The target is Gp46 from Burkholderiaceae, possibly a single domain of that protein.

Target sequence: MTNEAMLQKIPVVRDQDGYFIHPDLLHFWMVTMGEAEHCTDEQWAALEAQAGIKTTIYRLENENIDHPAYVSYFDNGNLDITAWDPSPEPGWWLLEISDSEDGPYAVYATHA

Starting nanobody, numbered sequentially like the target: QVQLQESGGGLVQAGGSLRVSCAASGRLNPFQLLAWFRQAPGKEREFLAAMSIGGGAIYGDSVRGRFTISRDYAKNSVDLQLDGLRPEDTAVYYCAALRFMRPFRFRFKRRYWGQGTQVTVSS

All structures and effects described here are computed predictions, not measurements.

It seems that the N29I/I53G/M101F variant binds far more strongly than the starting nanobody in the model, so it becomes the template. Binder positions 29 and 53 give up their packing on target Tyr19, while Phe101 in CDR3 rests on target Glu101 as methionine did. Elsewhere, binder Gln32 reaches target Ile21, and binder Ala35 and Phe47 meet target Met30. The binder may be seated better, but no single change can be credited.

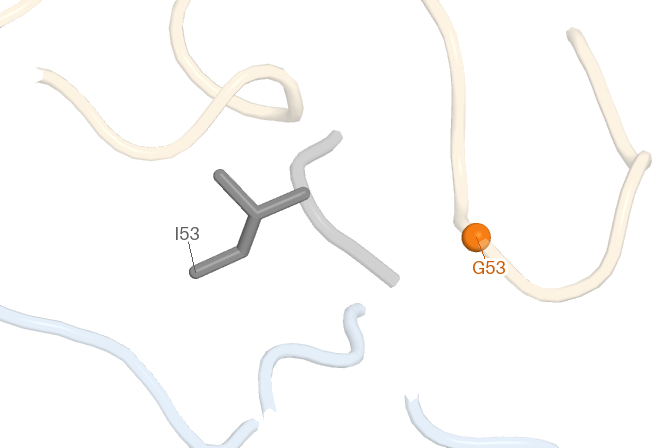
I53G, with the old binder laid onto the new pose and no target residue close enough to draw; close-ups show old side chains gray, new ones orange and target residues blue. Only one of the repeated predictions is pictured each time, with dashes for its possible hydrogen bonds; the text counts only contacts that most of the models share.

What P30L does to predicted binding is weaken it. Binder Pro30 in CDR1 packs on target Tyr19 and Asp99, but leucine keeps only Tyr19. The backbone hydrogen bond from binder Ser52 to target Ile21 also goes, suggesting that proline's rigid ring helps position neighboring loops.

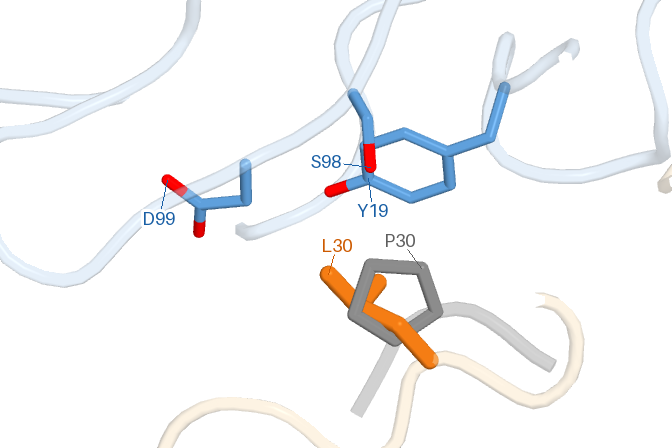
P30L with target Tyr19, Ser98 and Asp99.

In this model, P30G/Q32M/P103R appears to leave the binder much worse at binding. Binder Gln32 hydrogen-bonds to target Ser98 and the backbone of Phe20 and Ile97; methionine lacks its amide and finds no lasting contact. Both proline replacements only graze the target, so lost hydrogen bonds and looser loops may each contribute.

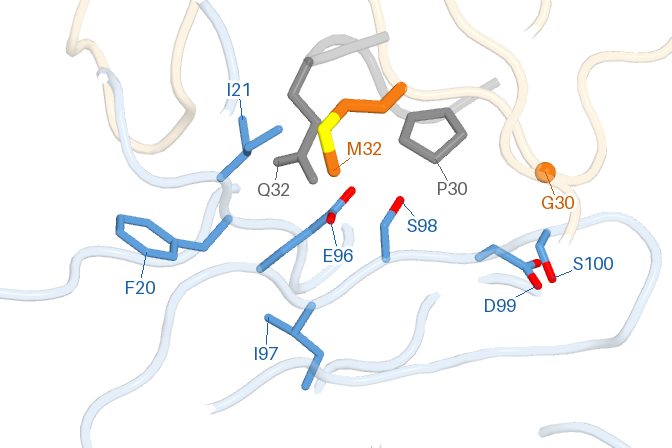
Q32M and P30G with target Phe20, Ile21 and Glu96 through Ser100.

The L98V variant is predicted to bind far less strongly than the template. Binder Leu98 in CDR3 lies against target Trp29 and Met30, on a helix. Valine, one carbon shorter, reaches only Met30, and the pose shifts. This hydrophobic patch seems to need leucine's reach.

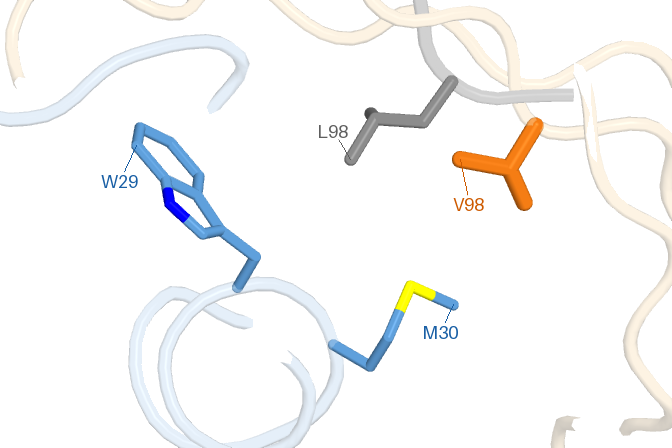
L98V with target Trp29 and Met30.

What P30T/S52V/R105A does to computed binding is weaken it sharply. Binder Thr30 loses target Asp99, as leucine did. In CDR2, Val52 packs on target Pro23 and Leu26 but drops the backbone bond to Ile21. Binder Arg105 had only glancing contacts, so the first two changes are likelier causes.

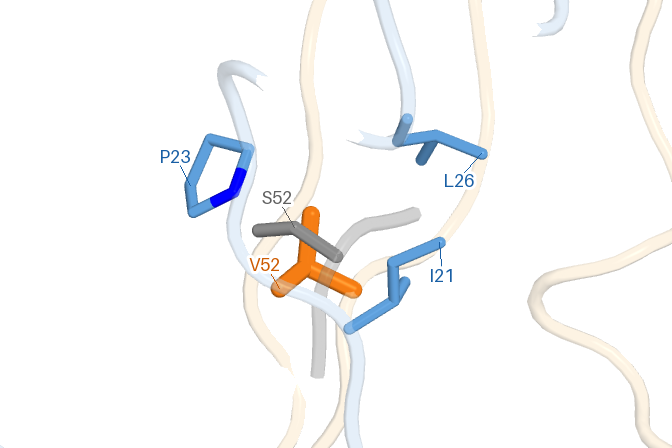
S52V with target Ile21, Pro23 and Leu26.

In this model, P30F appears to make binding much poorer. Despite its size, the phenylalanine holds no stable contact with target Tyr19 or Asp99, and binder Ser52 again loses its backbone bond. Proline's shape probably matters more here than hydrophobic area.

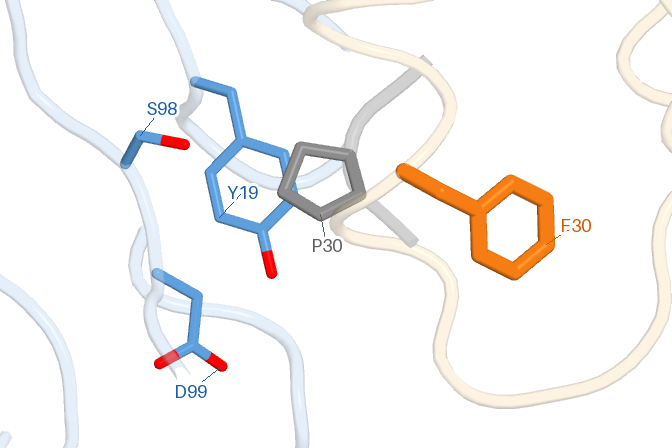
P30F with target Tyr19, Ser98 and Asp99.

It seems that S52L/G54L/R105K gives far weaker predicted binding than the template. Binder Ser52 and Gly54 tie CDR2 to target Ile21 and Val13 through backbone hydrogen bonds. Both bonds disappear, and new packing of Leu52 on target Tyr19 and Ile21 apparently cannot compensate. Binder Lys105 stays peripheral.

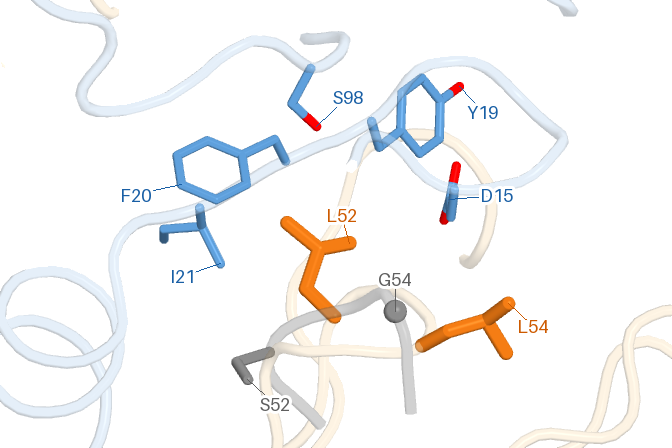
S52L and G54L, with the old binder laid onto the new pose, near target Asp15, Tyr19, Phe20, Ile21 and Ser98.

What S52Y does to modelled binding is leave it about as it is. The tyrosine keeps the backbone bond to target Ile21 and packs on Ile21 and Pro23. A large side chain therefore fits here, perhaps provided that the backbone pairing survives. The template keeps serine.

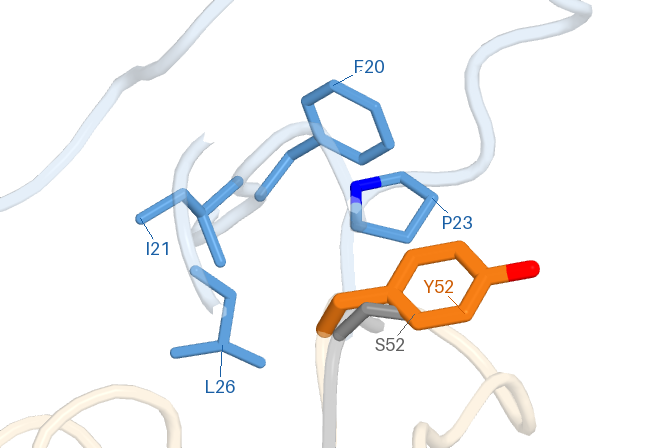
S52Y with target Phe20, Ile21, Pro23 and Leu26.

In this model, K109E appears to leave binding no better or worse, and it is not carried forward. Binder Lys109 in CDR3 packs on target Trp29 and Glu37 and hydrogen-bonds to the backbone of Gly34 and Ala36. Glutamate retains only the backbone pairing with Glu37. That pairing may be what counts, although a new salt bridge from binder Arg99 to target Asp99 could offset the losses.

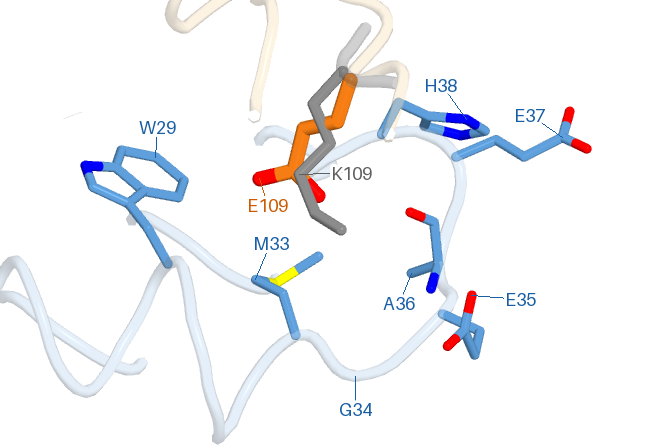
K109E with target Trp29 and Met33 through His38.

The L33A variant is expected to bind far less strongly than the template. Binder Leu33 in CDR1 only brushes the target, and so does alanine, so direct contacts do not explain the drop. Binder Ala35 and Phe47 both lose target Met30, hinting that the leucine supports the surrounding surface.

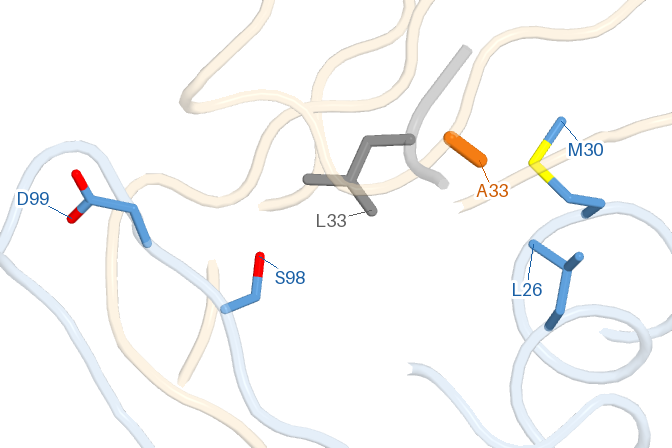
L33A with target Leu26, Met30, Ser98 and Asp99.

What P30Y/L33R/R110K does to predicted binding is weaken it greatly. Binder Arg33 adds hydrogen bonds to target Tyr105 and the backbone of Asp99, but Tyr30 loses proline's packing and Lys110 gives up a faint contact with target Glu37. The new bonds evidently fall short of repaying the losses.

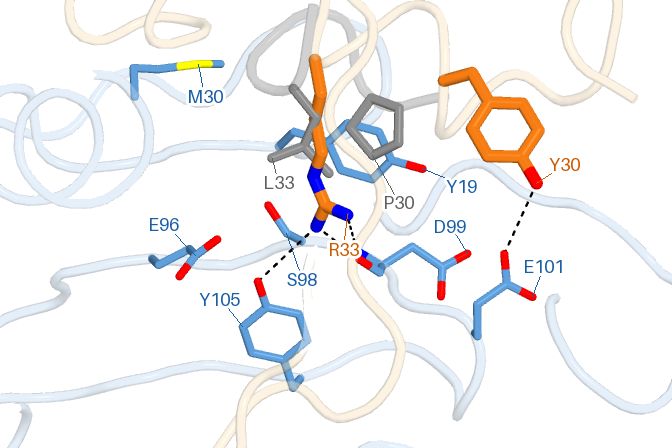
L33R and P30Y with target Tyr19, Met30, Glu96, Ser98, Asp99, Glu101 and Tyr105.

In this model, I58E appears to leave the binder worse at binding. Binder Ile58 in CDR2 covers target Pro23, Leu26 and His27 along a helix. Glutamate hydrogen-bonds to His27 but packs only on Leu26. A charge is probably costly on this largely nonpolar surface.

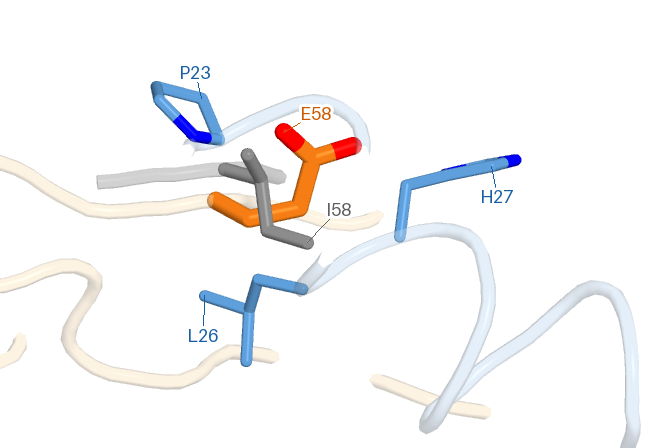
I58E with target Pro23, Leu26 and His27.

It seems that the M51L/R99K/F101P variant binds far less strongly in the prediction. Binder position 51 remains marginal, and Lys99 preserves arginine's salt bridge to target Glu101. Pro101, however, loses the packing on that glutamate, and neighboring binder Arg102 loses its backbone bond to target Asp102. Proline may distort CDR3, though it is not tested alone.

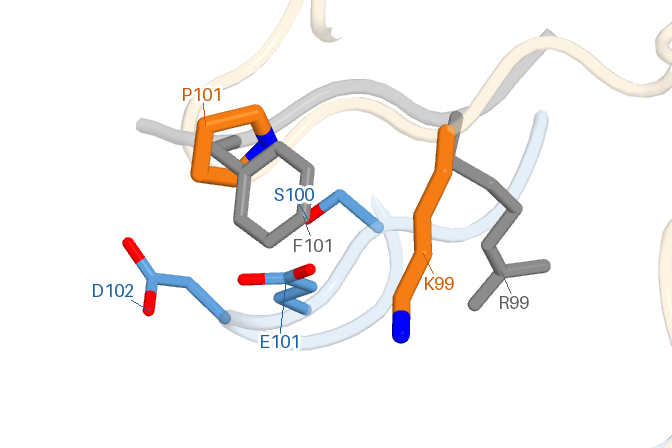
R99K and F101P with target Ser100, Glu101 and Asp102.

What L34R/G54I/R111H does to computed binding is weaken it severely. Binder Arg111 hydrogen-bonds to the backbone of target Trp29, Met30 and Gly34, around the end of a helix; the shorter histidine keeps only the Gly34 bond and packs on Glu35. Binder Ile54 trades its backbone bond to target Val13 for packing, and Arg34 holds no contact. Any of these could contribute.

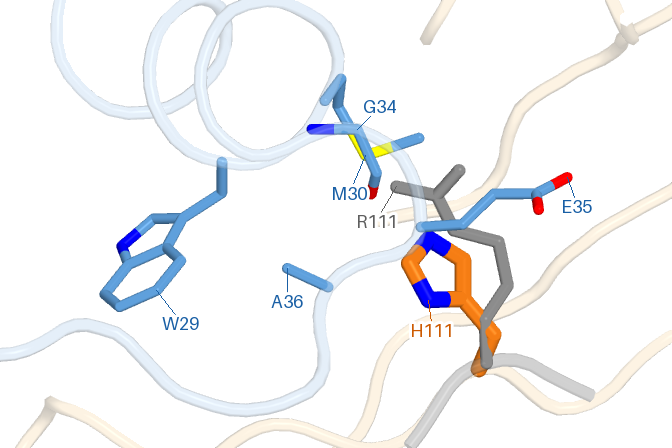
R111H with target Trp29, Met30, Gly34, Glu35 and Ala36.

In this model, Q32R/P103A/F106Y appears to make binding much worse. Binder Arg32 keeps glutamine's packing and its bond to target Ser98, but not the bonds to the backbone of Phe20 and Ile97. In CDR3, Ala103 loses target Ser100 and Tyr105, while Tyr106 exchanges target Trp29 and Val107 for Ile57. The effects cannot be separated.

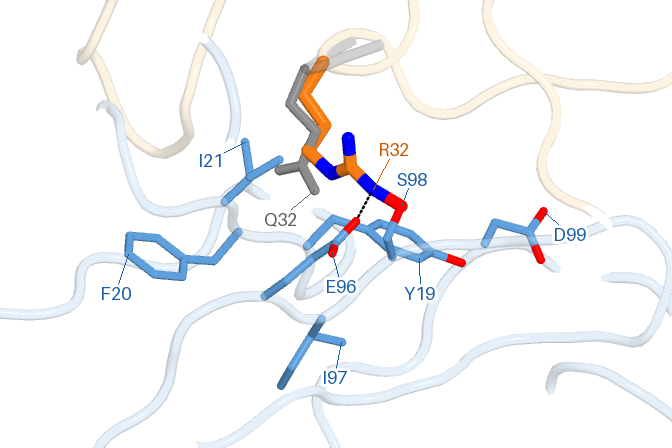
Q32R with target Tyr19, Phe20, Ile21 and Glu96 through Asp99.

The R102I variant is predicted to bind about as strongly as the template, which stays unchanged. In CDR3, isoleucine keeps the backbone bond to target Asp102, adds one to Arg59, and packs on Ile57, Ser100 and Tyr105. The contacts do not explain why these additions bring no gain.

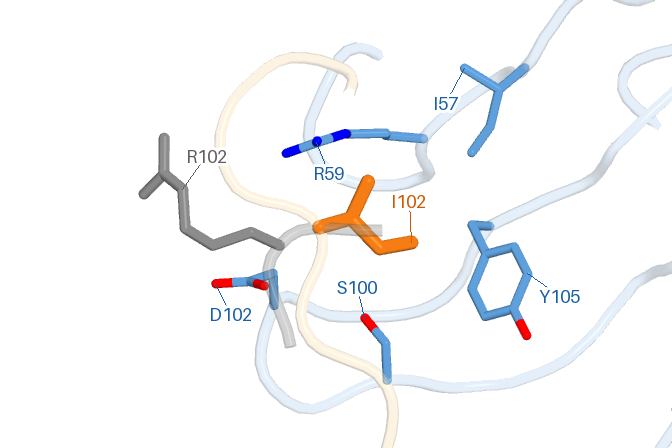
R102I with target Ile57, Arg59, Ser100, Asp102 and Tyr105.

What R107F does to predicted binding is strengthen it, and this design becomes the template. Binder Arg107 in CDR3 merely skims target Glu37, His38, Cys39 and Asp41. Phenylalanine packs on target Trp29 and Tyr105 and pairs its backbone with Cys39. Settling a ring against these aromatic residues probably anchors the loop better than a loosely held charge.

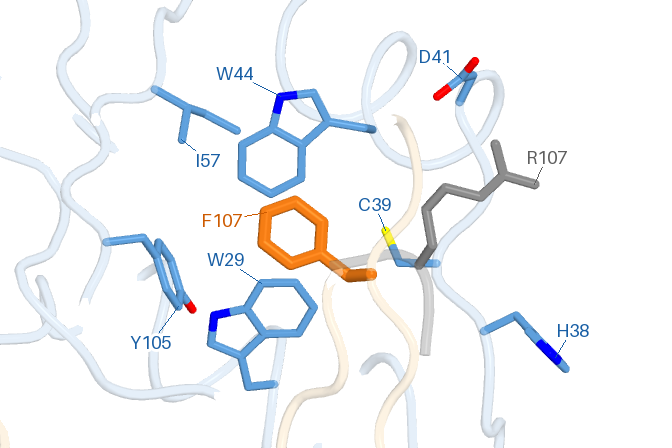
R107F with target Trp29, His38, Cys39, Asp41, Trp44, Ile57 and Tyr105.

In this model, P30G/P103R/F108T appears to bind much worse than the new template. Binder Gly30 again gives up proline's packing on target Tyr19 and Asp99, and binder Gln32 loses a hydrogen bond to target Asp15. Thr108 still packs on target His38 and adds a hydrogen bond, while Arg103 hardly touches the target. The glycine is a plausible culprit, though not an isolated one.

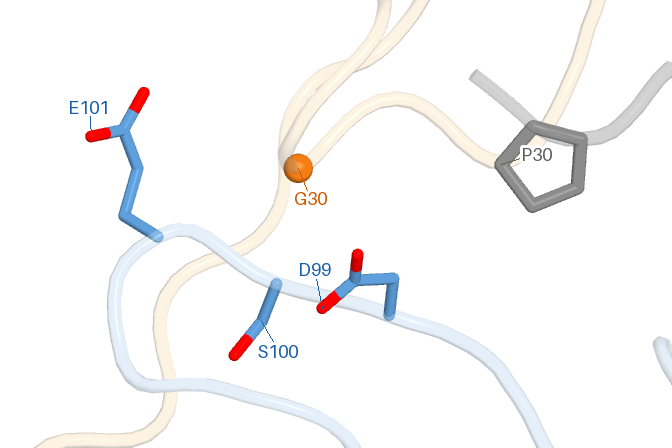
P30G, with the old binder laid onto the new pose, near target Asp99, Ser100 and Glu101.

It seems that A35Y/S52R/G54A binds far less strongly in the model, although no reliable pose emerges and its contacts are unknown. In the template, binder Ala35 packs on target Met30, and Ser52 and Gly54 make the CDR2 backbone bonds. Larger side chains might crowd these sites.

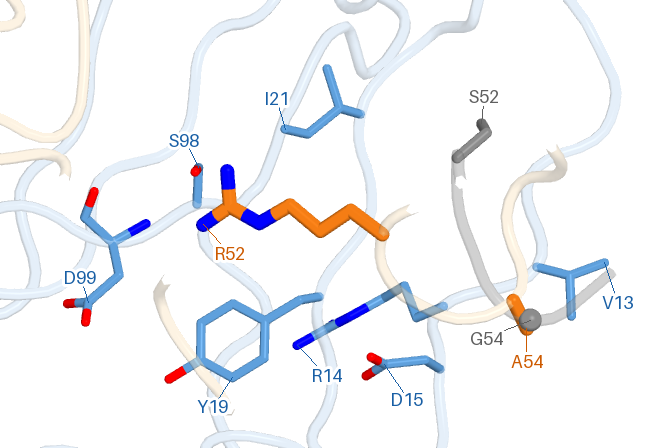
S52R and G54A, with the variant laid onto the template's pose, near target Val13, Arg14, Asp15, Tyr19, Ile21, Ser98 and Asp99.

The best design overall carries N29I/I53G/M101F/R107F. It has a confidently modelled interface and is predicted to bind far more strongly than the starting nanobody.

Final sequence: QVQLQESGGGLVQAGGSLRVSCAASGRLIPFQLLAWFRQAPGKEREFLAAMSGGGGAIYGDSVRGRFTISRDYAKNSVDLQLDGLRPEDTAVYYCAALRFFRPFRFFFKRRYWGQGTQVTVSS

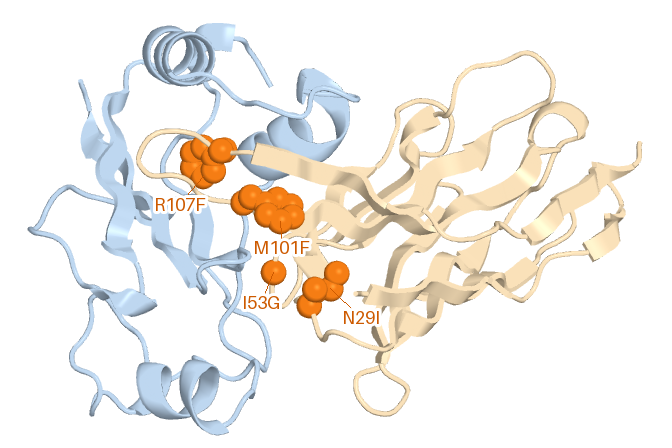
The final complex, with the target pale blue, the binder pale orange and side chains that differ from the start as orange spheres.

The predictions favor nonpolar cover of the target's helical patch: binder Leu98 on Trp29 and Met30, Ile58 on Pro23, Leu26 and His27, and an aromatic ring at binder position 107 against Trp29 and Tyr105. In CDR1 they favor Pro30, on target Tyr19 and Asp99, and Leu33, probably as structural support.

Around this core, the favored designs pair their backbone with target Val13, Ile21, Cys39 and Glu37 through binder positions 54, 52, 107 and 109. They also keep Gln32 and Arg111 for hydrogen bonds, a positive side chain at 99 beside target Glu101, and Gly54, though these are only changed in combination. Binder positions 52, 102 and 109 each tolerate a very different side chain.

The predictions argue against replacing binder Pro30, shortening Leu33 or Leu98, putting a negative charge at 58, or disturbing the CDR2 backbone bonds.